Interviewer: The target is a four-helix bundle protein from Cytophagaceae: MKKKERKVEDLLVWQQAISVTNAIYLHFNSLQDFGFRNQIQRAAVSVSNNIAEGFYRKSDREFKRFLTIALGSMGELKSMLILAVHLKYISGTLQSILTDQLNQIGKMINSLINYLGREIERSK

The starting binder is an antibody Fv: VH: QVQLQQSGAELVKPGASVKISCKASGYTFTSYIMNWVKQRPGKGLEWIGQIWPVNDYVNYNGKFKGKATLTADKSSSTAYMQFSSLTSEDSAVYFCARLNGQTSGSIAYWGQGTTLTVSS VL: DIQMTQTTSSLSASLGDRVSISCRASQDINDELNWYQQKPDGTVKLLIHYASKLQSGVPSRFSGSGFGTDYSLTITNLEQEDIATYFCQQDKSAPVTFGAGTKLEIK

Here is the predicted structure of the unmutated complex.
Amino acid sequence: MKKKERKVEDLLVWQQAISVTNAIYLHFNSLQDFGFRNQIQRAAVSVSNNIAEGFYRKSDREFKRFLTIALGSMGELKSMLILAVHLKYISGTLQSILTDQLNQIGKMINSLINYLGREIERSK
Amino acid sequence: QVQLQQSGAELVKPGASVKISCKASGYTFTSYIMNWVKQRPGKGLEWIGQIWPVNDYVNYNGKFKGKATLTADKSSSTAYMQFSSLTSEDSAVYFCARLNGQTSGSIAYWGQGTTLTVSS
Amino acid sequence: DIQMTQTTSSLSASLGDRVSISCRASQDINDELNWYQQKPDGTVKLLIHYASKLQSGVPSRFSGSGFGTDYSLTITNLEQEDIATYFCQQDKSAPVTFGAGTKLEIK
Repeated sequence: MKKKERKVEDLLVWQQAISVTNAIYLHFNSLQDFGFRNQIQRAAVSVSNNIAEGFYRKSDREFKRFLTIALGSMGELKSMLILAVHLKYISGTLQSILTDQLNQIGKMINSLINYLGREIERSK
Repeated sequence: QVQLQQSGAELVKPGASVKISCKASGYTFTSYIMNWVKQRPGKGLEWIGQIWPVNDYVNYNGKFKGKATLTADKSSSTAYMQFSSLTSEDSAVYFCARLNGQTSGSIAYWGQGTTLTVSS
Repeated sequence: DIQMTQTTSSLSASLGDRVSISCRASQDINDELNWYQQKPDGTVKLLIHYASKLQSGVPSRFSGSGFGTDYSLTITNLEQEDIATYFCQQDKSAPVTFGAGTKLEIK
């Protein structure tokens, strides 16, 4: 993937982050626990936002740093999904499917981090 | 009012492809996950997978990966399931089914079923 | 995958009877268990969700109970329209799995 010739919306990992964010909004918009709803939806948006912010920083080192922050937001999401099942806000099946989607995004982020690490080494 | 109207029975030969449709009405199609379920006589019910029409994300039962393809057409509120390389083991009744709510995994609304017969 | 077992494949009872249909999960599913009725014409209806919660529009003679791995659907005051096959389904983890079904006949 050529990073400098693209908009962030051309990145598959960003598209997948937007996709899971849409799903989080779909499944939690009617939840009456507003504190929980706001926090999980904000965590979802943070994944795609950190990908985009790193992308527009225009250095491979900064992009890698923001991708690592995005992984942290994904950890928050996964934790909140497990809690949502315990609180009976969402079914275990739906939690497992959303977690699988997040794990696929995490694999894409890690692959991109590794690619950027190799590019940083090549530019010495 | 929630209604799921499936396409009619199919009689096909082994090796063929088939596409089964499920027309949704009485609700906002993009707001609910659509499931597909297989039923062979005496074998009970098997979950094939689900599609999220809001973003076209599909989650398959591993047993049906590579066999079934789930798609959705938002403009016609129609979900599709396509099979390829049909064998006699694919002969069954197939249901589309919508979840009870947006956070539930229970399946409250079922189509009438589509009978697929694969015969040499 | 979570396996759902309905050991009784067929059950015969009289009008007015009370029957119970058992379902066992291969692991703890923490009440994430649904019950469905399939009429002889093939139509499927959700009866019970979250092990014990009655779906809207379902008669109160249907009830669900159980916990952990062991769950039951109870039908009281059996009526002719209850002739059907009854399936359990776990909602704990993907892939979604169903029991093999229990066919109820009225003699």

Where do they meet?

Designer: On target helices around S19 to H27 and G92 to Q104, and the loop from K88 to S91. Numbering is sequential along each chain; binder residues carry VH or VL, and unlabelled residues are the target's. Every structure and outcome here is predicted, with no binding measurements behind it.

Interviewer: Is VH I33→M with VH Y57→R better, worse or the same for binding?

Designer: Predicted to be worse. The new side chains still meet H27 and Q101 respectively, but VH N55 loses its hydrogen bond to the S19 backbone and VH N59 leaves I97. Either replacement could be responsible.

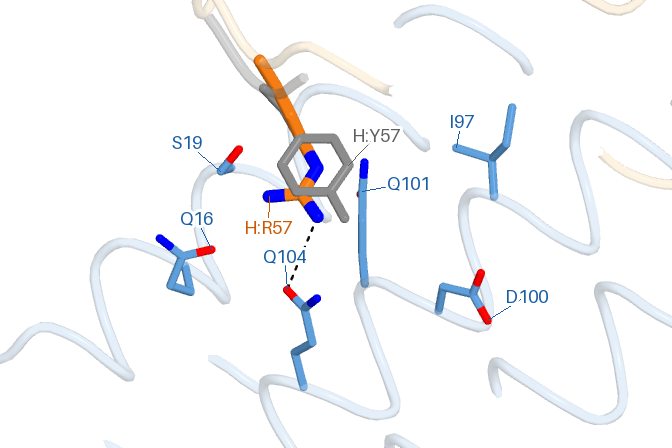
VH Y57→R near target I97, D100 and Q101, with old side chains gray, new ones orange and target residues blue. The close-ups each come from a single predicted structure, whose polar contacts are dashed; the description keeps to bonds found in a majority of the models.

Interviewer: How do VH I33→K, VH Q50→I and VL D91→H affect recognition?

Designer: Predicted recognition is essentially unchanged. VH K33 hydrogen-bonds to H27, while VH I50, like the glutamine, only grazes I97. VL H91 keeps its backbone bonds but loses the side-chain bond to T93, and VH N55 loses its bonds to S19. Gains and losses may cancel.

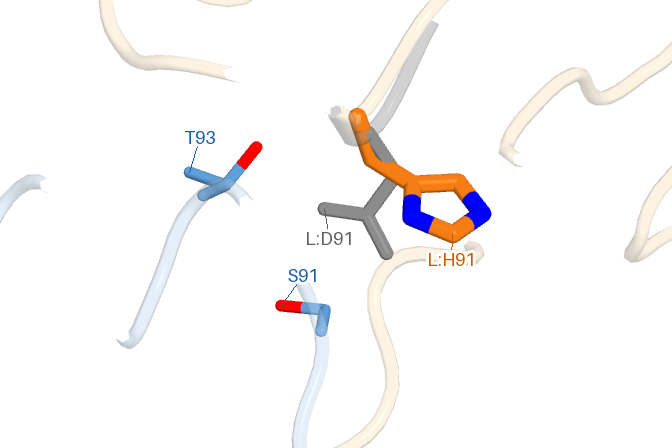
VL D91→H beside target S91 and T93.

Interviewer: Do VH W52→L, VH Y57→F and VL A94→V weaken the interaction?

Designer: No, it tightens in the model, and this becomes the current lead. VH L52 gives up tryptophan's packing on A23, I97 and L98, but VH F57 spreads from Q101 onto I97 and D100. VL V94 rests against T93 and S96, while VH N55 and VH N59 gain bonds to Q101 and D100. Less bulk may let the loop settle against the helix, though no replacement is tested alone.

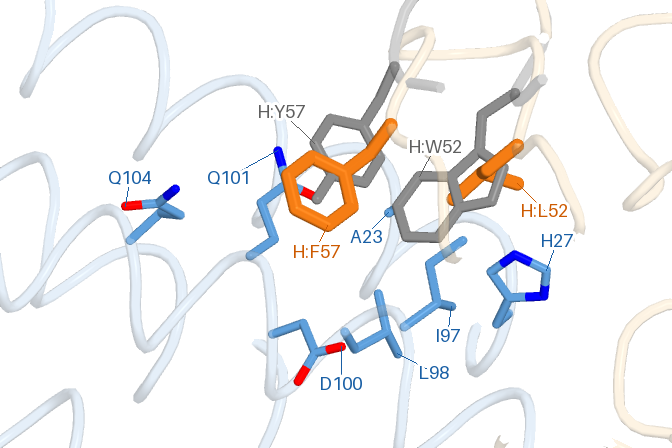
VH Y57→F and VH W52→L with target A23, H27, I97 and Q101.

Interviewer: What do VH V54→L and VH T103→I do to binding strength?

Designer: Predicted strength is unaffected, so neither is kept. The larger side chains reach N22 and Y89 respectively, but VH Q50 slips off I97. VH I103 retains the backbone bond to S91, which needs no particular side chain.

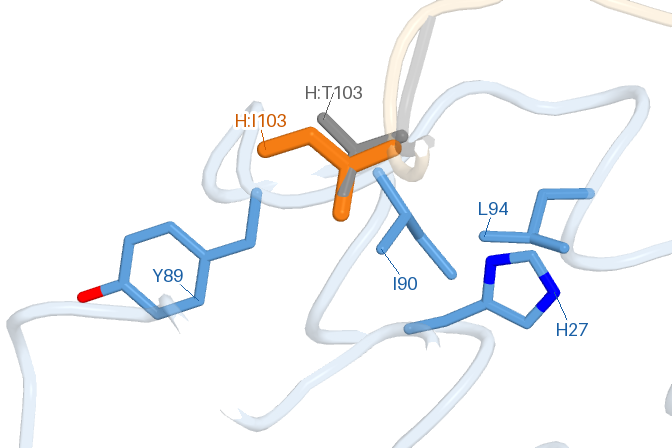
VH T103→I beside target Y89 and I90.

Interviewer: Is the variant with VH Q102→K and VL D91→S better, worse or the same?

Designer: Better, by prediction, and both are carried forward. VH K102 keeps the backbone bond to H27 and adds packing on L26, which suits lysine's long hydrocarbon stem. VL S91 pairs backbone to backbone with G92 as well as T93, and VH T103 gains H27 and L94. A small serine may ease that close approach.

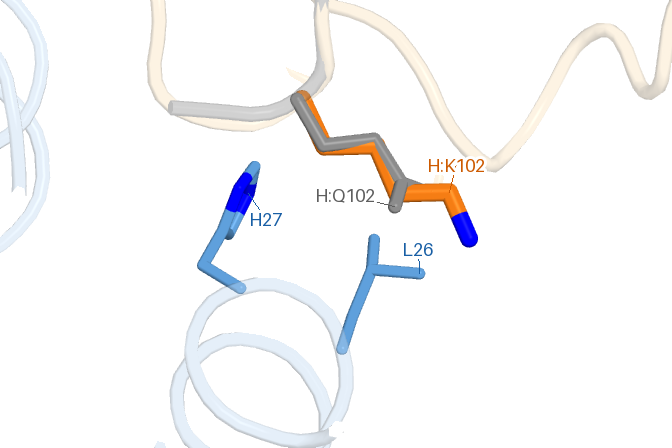
VH Q102→K beside target L26 and H27.

Interviewer: What happens to recognition with VH G105→V and VL S91→T?

Designer: It suffers badly in the model. VH V105 presses on S91, which glycine only brushed, and VH T103 loses its backbone bond there. VL T91 loses its bond to G92. Both replacements add branched bulk where backbones meet, so I suspect crowding.

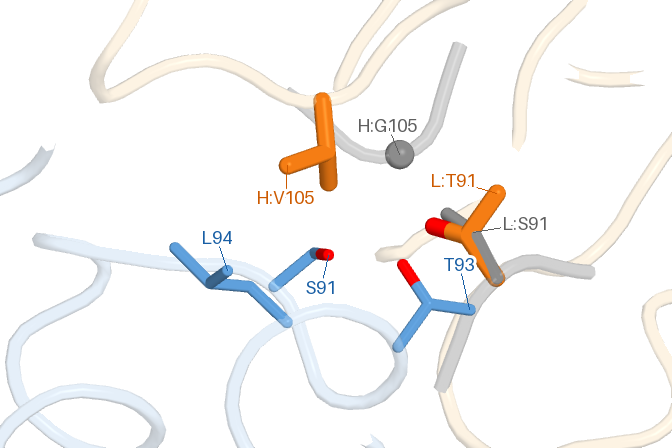
VL S91→T and VH G105→V near target S91, T93 and L94.

Interviewer: Do VH N55→A and VH F57→M weaken the interaction?

Designer: No, the predicted interaction is essentially unaffected, and the lead stays. Alanine gives up the hydrogen bonds to S19 and Q101. Methionine trades D100 and Q104 for V20 and L98, and that hydrophobic packing may compensate.

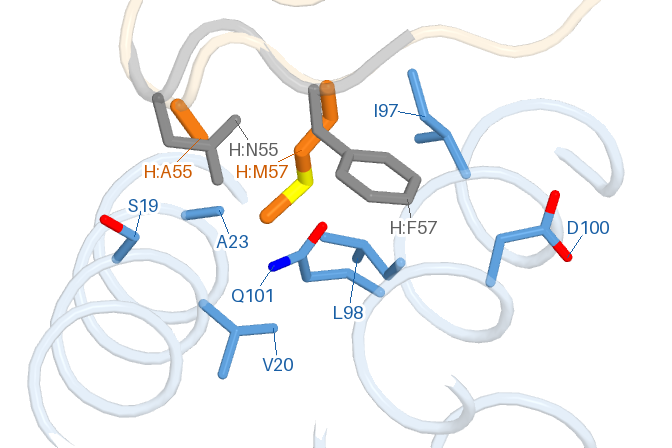
VH F57→M and VH N55→A among target S19, V20, I97 and L98.

Interviewer: What is the impact of VH V54→I and VH D56→G?

Designer: Computed binding strength holds level, so neither stays. VH I54 adds N22 to the existing contacts with A23 and L26, without evident benefit. Neither residue at VH 56 makes lasting contact with the target.

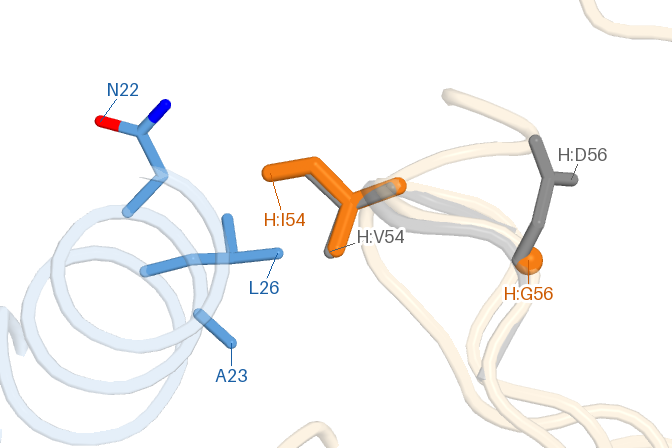
VH V54→I and VH D56→G with target N22, A23 and L26.

Interviewer: Is VH F57→K with VL Y50→E better, worse or the same?

Designer: Worse, the model says. VH K57 bonds to Q16 but abandons D100 and Q104, and VH N55 loses its bonds to S19. VL E50 loses tyrosine's light touch on the target loop. Arginine at VH 57 also appears in a poorer design, suggesting that positive charge fits badly there, though neither change is isolated.

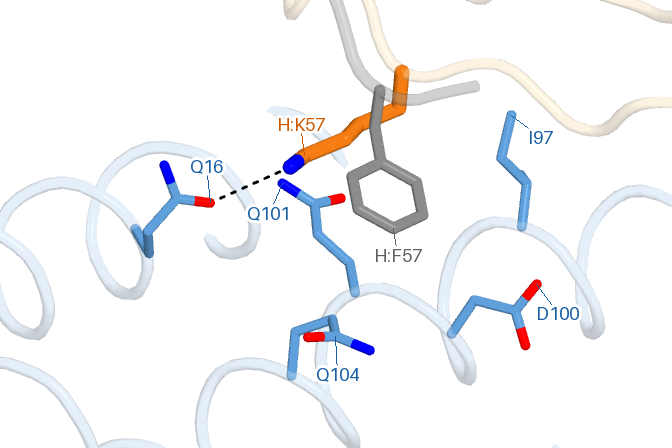
VH F57→K near target Q16, I97 and Q101.

Interviewer: How do VH G105→V, VL N30→Y and VL S91→D affect recognition?

Designer: Predicted recognition suffers greatly. The model finds no reliable placement, so there are no new contacts to interpret. VH V105 is shared with the earlier sharp decline, which makes it a suspect, but it again has company.

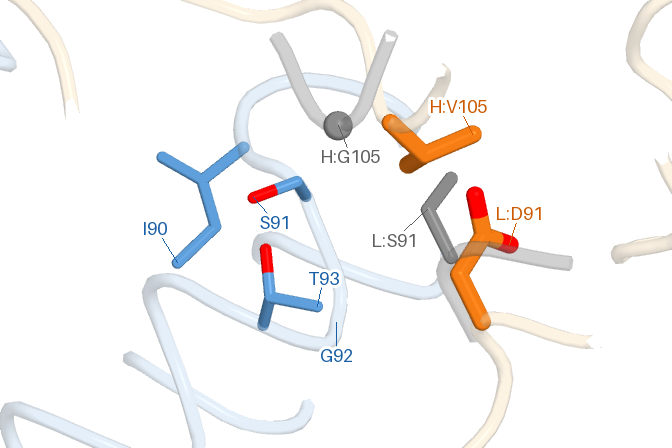
VL S91→D and VH G105→V with target I90, S91, G92 and T93.

Interviewer: Do VH Q50→E and VH S104→T weaken the interaction?

Designer: Yes, they are predicted to. VH E50 still lies against I97 but loses the hydrogen bond to the T93 backbone, plausibly because glutamate lacks glutamine's donor group. VH N59 also loses its bonds to I97 and D100. VH T104, like serine, just skims S91.

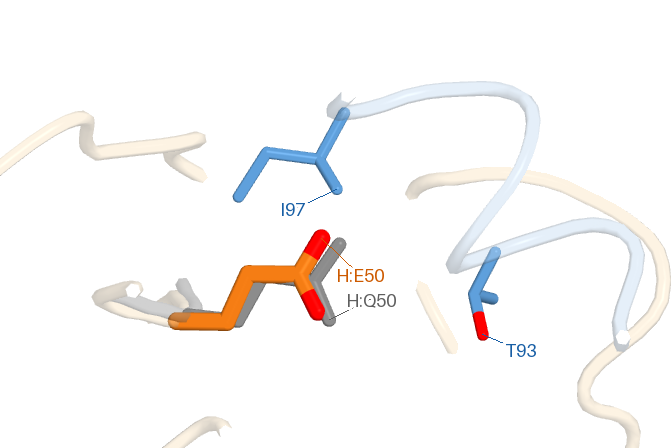
VH Q50→E beside target T93 and I97.

Interviewer: What do VH S106→A, VL D31→E and VL K92→Y do to binding strength?

Designer: Expected strength is unchanged, and the lead stands. VL E31 touches K88 without the aspartate's salt bridge, VL Y92 covers V85 as lysine does, and VH 106 stays clear of the target. That salt bridge seems dispensable in this combination.

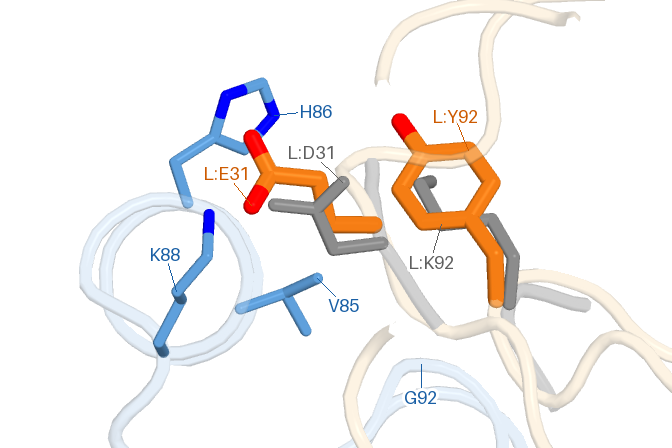
VL K92→Y and VL D31→E near target V85 and K88.

Interviewer: Is VH V54→A with VH F57→Y better, worse or the same?

Designer: About the same in prediction, so neither is adopted. Alanine leaves A23 and hardly reaches L26. Tyrosine keeps the ring's contacts and adds a hydrogen bond to Q104, so removing that hydroxyl may not be what drives the round three gain.

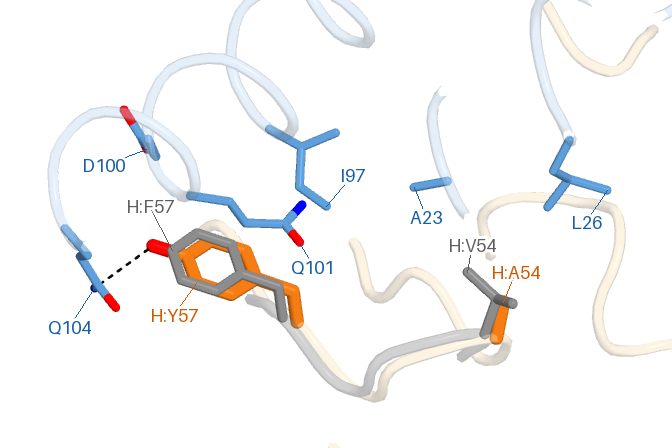
VH F57→Y and VH V54→A with target A23, L26, I97 and Q104.

Interviewer: What is the effect of VH P53→L and VH L99→V on recognition?

Designer: Predicted recognition improves, making this the current lead. Neither position steadily touches the target, before or after. Elsewhere, VH I33 gains L94, VH L52 gains I97 and the VH G105 backbone bonds to S91, although VH K102 leaves L26. The effect is presumably indirect, perhaps through loop shape.

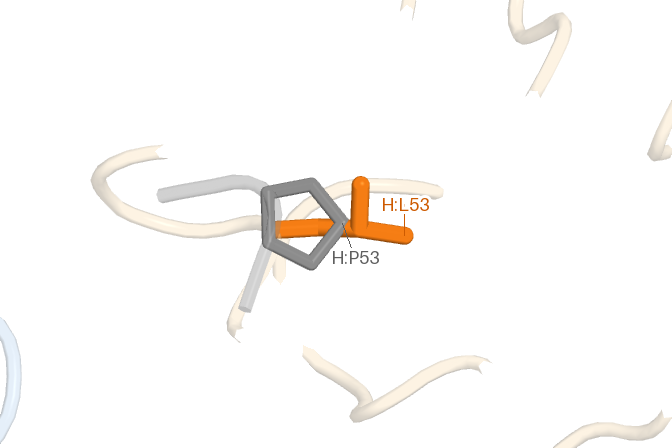
VH P53→L, with no target residue close enough to be drawn.

Interviewer: Do VH S31→F and VH S104→K weaken the interaction?

Designer: No, the modelled interaction is essentially unaffected, and neither is kept. VH F31 lies against L26, which serine scarcely reaches, and VH K104 remains marginal at S91. Extra coverage of L26 apparently adds little here.

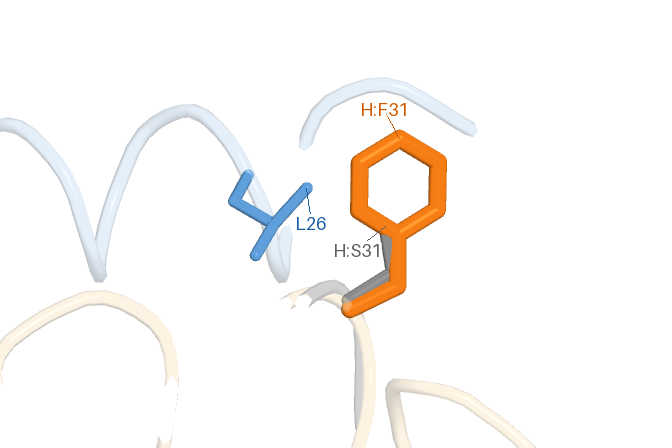
VH S31→F beside target L26.

Interviewer: What is the impact of VH V54→L, VH T103→N and VL K92→H?

Designer: Predicted strength is unaffected, leaving the lead in place. VH N103 adds hydrogen bonds to H27 and the Y89 backbone, and VH L54 reaches N22. However, VL H92 loosens on V85 and VH L52 loses its packing on H27 and I97, possibly offsetting those gains.

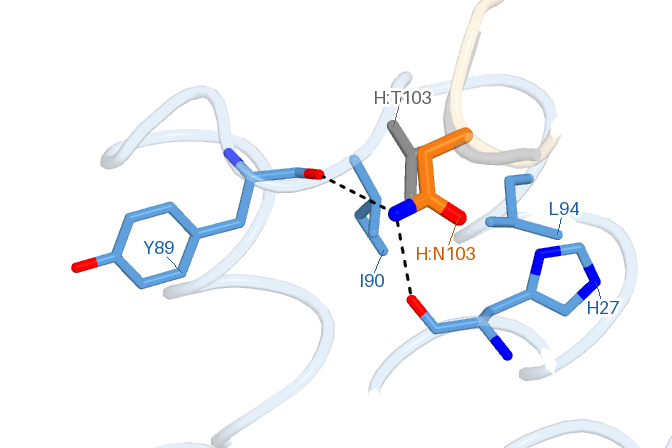
VH T103→N among target H27, Y89, I90 and L94.

Interviewer: Is the variant with VH L52→V, VH S104→M and VH G105→D better, worse or the same?

Designer: Far worse, by prediction. VH V52 keeps I97 but loses H27, and VH M104 only brushes K88. VH D105 forms side-chain bonds to S91 and T93, yet glycine's backbone bond disappears, as do the bonds from VH Q50 to T93 and VH N59 to D100. Again, a side chain at VH 105 may crowd the interface.

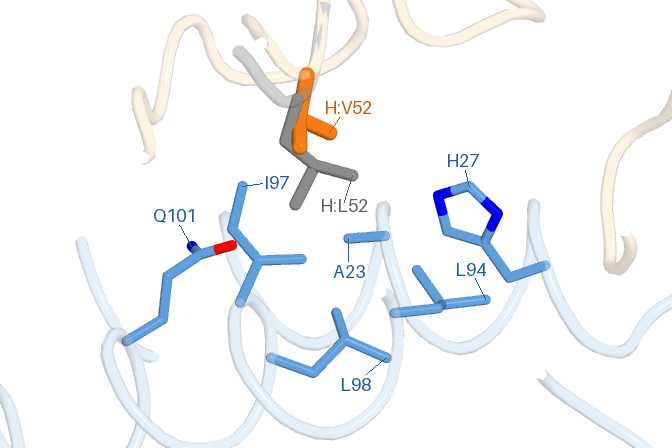
VH L52→V near target H27, L94 and I97.

Interviewer: Which design comes out best overall?

Designer: The round fourteen lead, carrying VH W52→L, VH P53→L, VH Y57→F, VH L99→V, VH Q102→K, VL D91→S and VL A94→V. It is predicted to bind far better than the start, with a confidently modelled interface.

Its sequence is: VH: QVQLQQSGAELVKPGASVKISCKASGYTFTSYIMNWVKQRPGKGLEWIGQILLVNDFVNYNGKFKGKATLTADKSSSTAYMQFSSLTSEDSAVYFCARVNGKTSGSIAYWGQGTTLTVSS VL: DIQMTQTTSSLSASLGDRVSISCRASQDINDELNWYQQKPDGTVKLLIHYASKLQSGVPSRFSGSGFGTDYSLTITNLEQEDIATYFCQQSKSVPVTFGAGTKLEIK

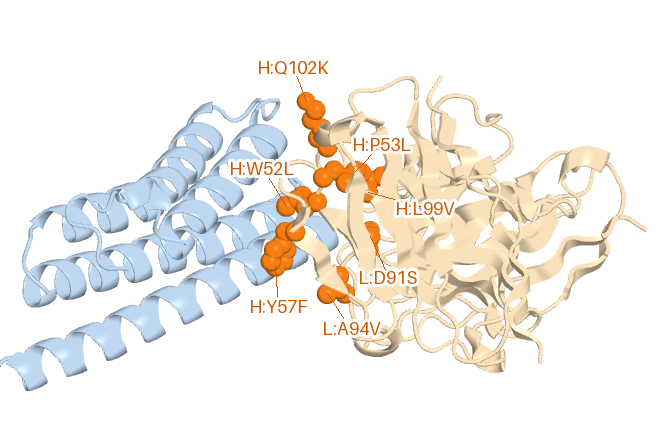
The whole final complex, with the target pale blue, the binder pale orange and side chains that differ from the start as orange spheres.

Interviewer: What does this target want from a binder?

Designer: The predictions favor close backbone pairing with target S91, G92 and T93, supplied by VH 103, VH G105 and VL S91. They favor an uncharged aromatic or methionine at VH 57 against I97 and Q101, with leucine at VH 52 and valine at VL 94 alongside. Amides at VH 50 and VH 59 bond to T93 and D100, while the VH K102 backbone holds H27. Side chains at VH 54, VH 103 and VL 92 seem flexible in choice.

The predictions argue against positive charge at VH 57, glutamate at VH 50 and, most strongly, replacing VH G105, since every design that does so falls sharply. Each of those replacements comes with others, so individual blame remains an inference.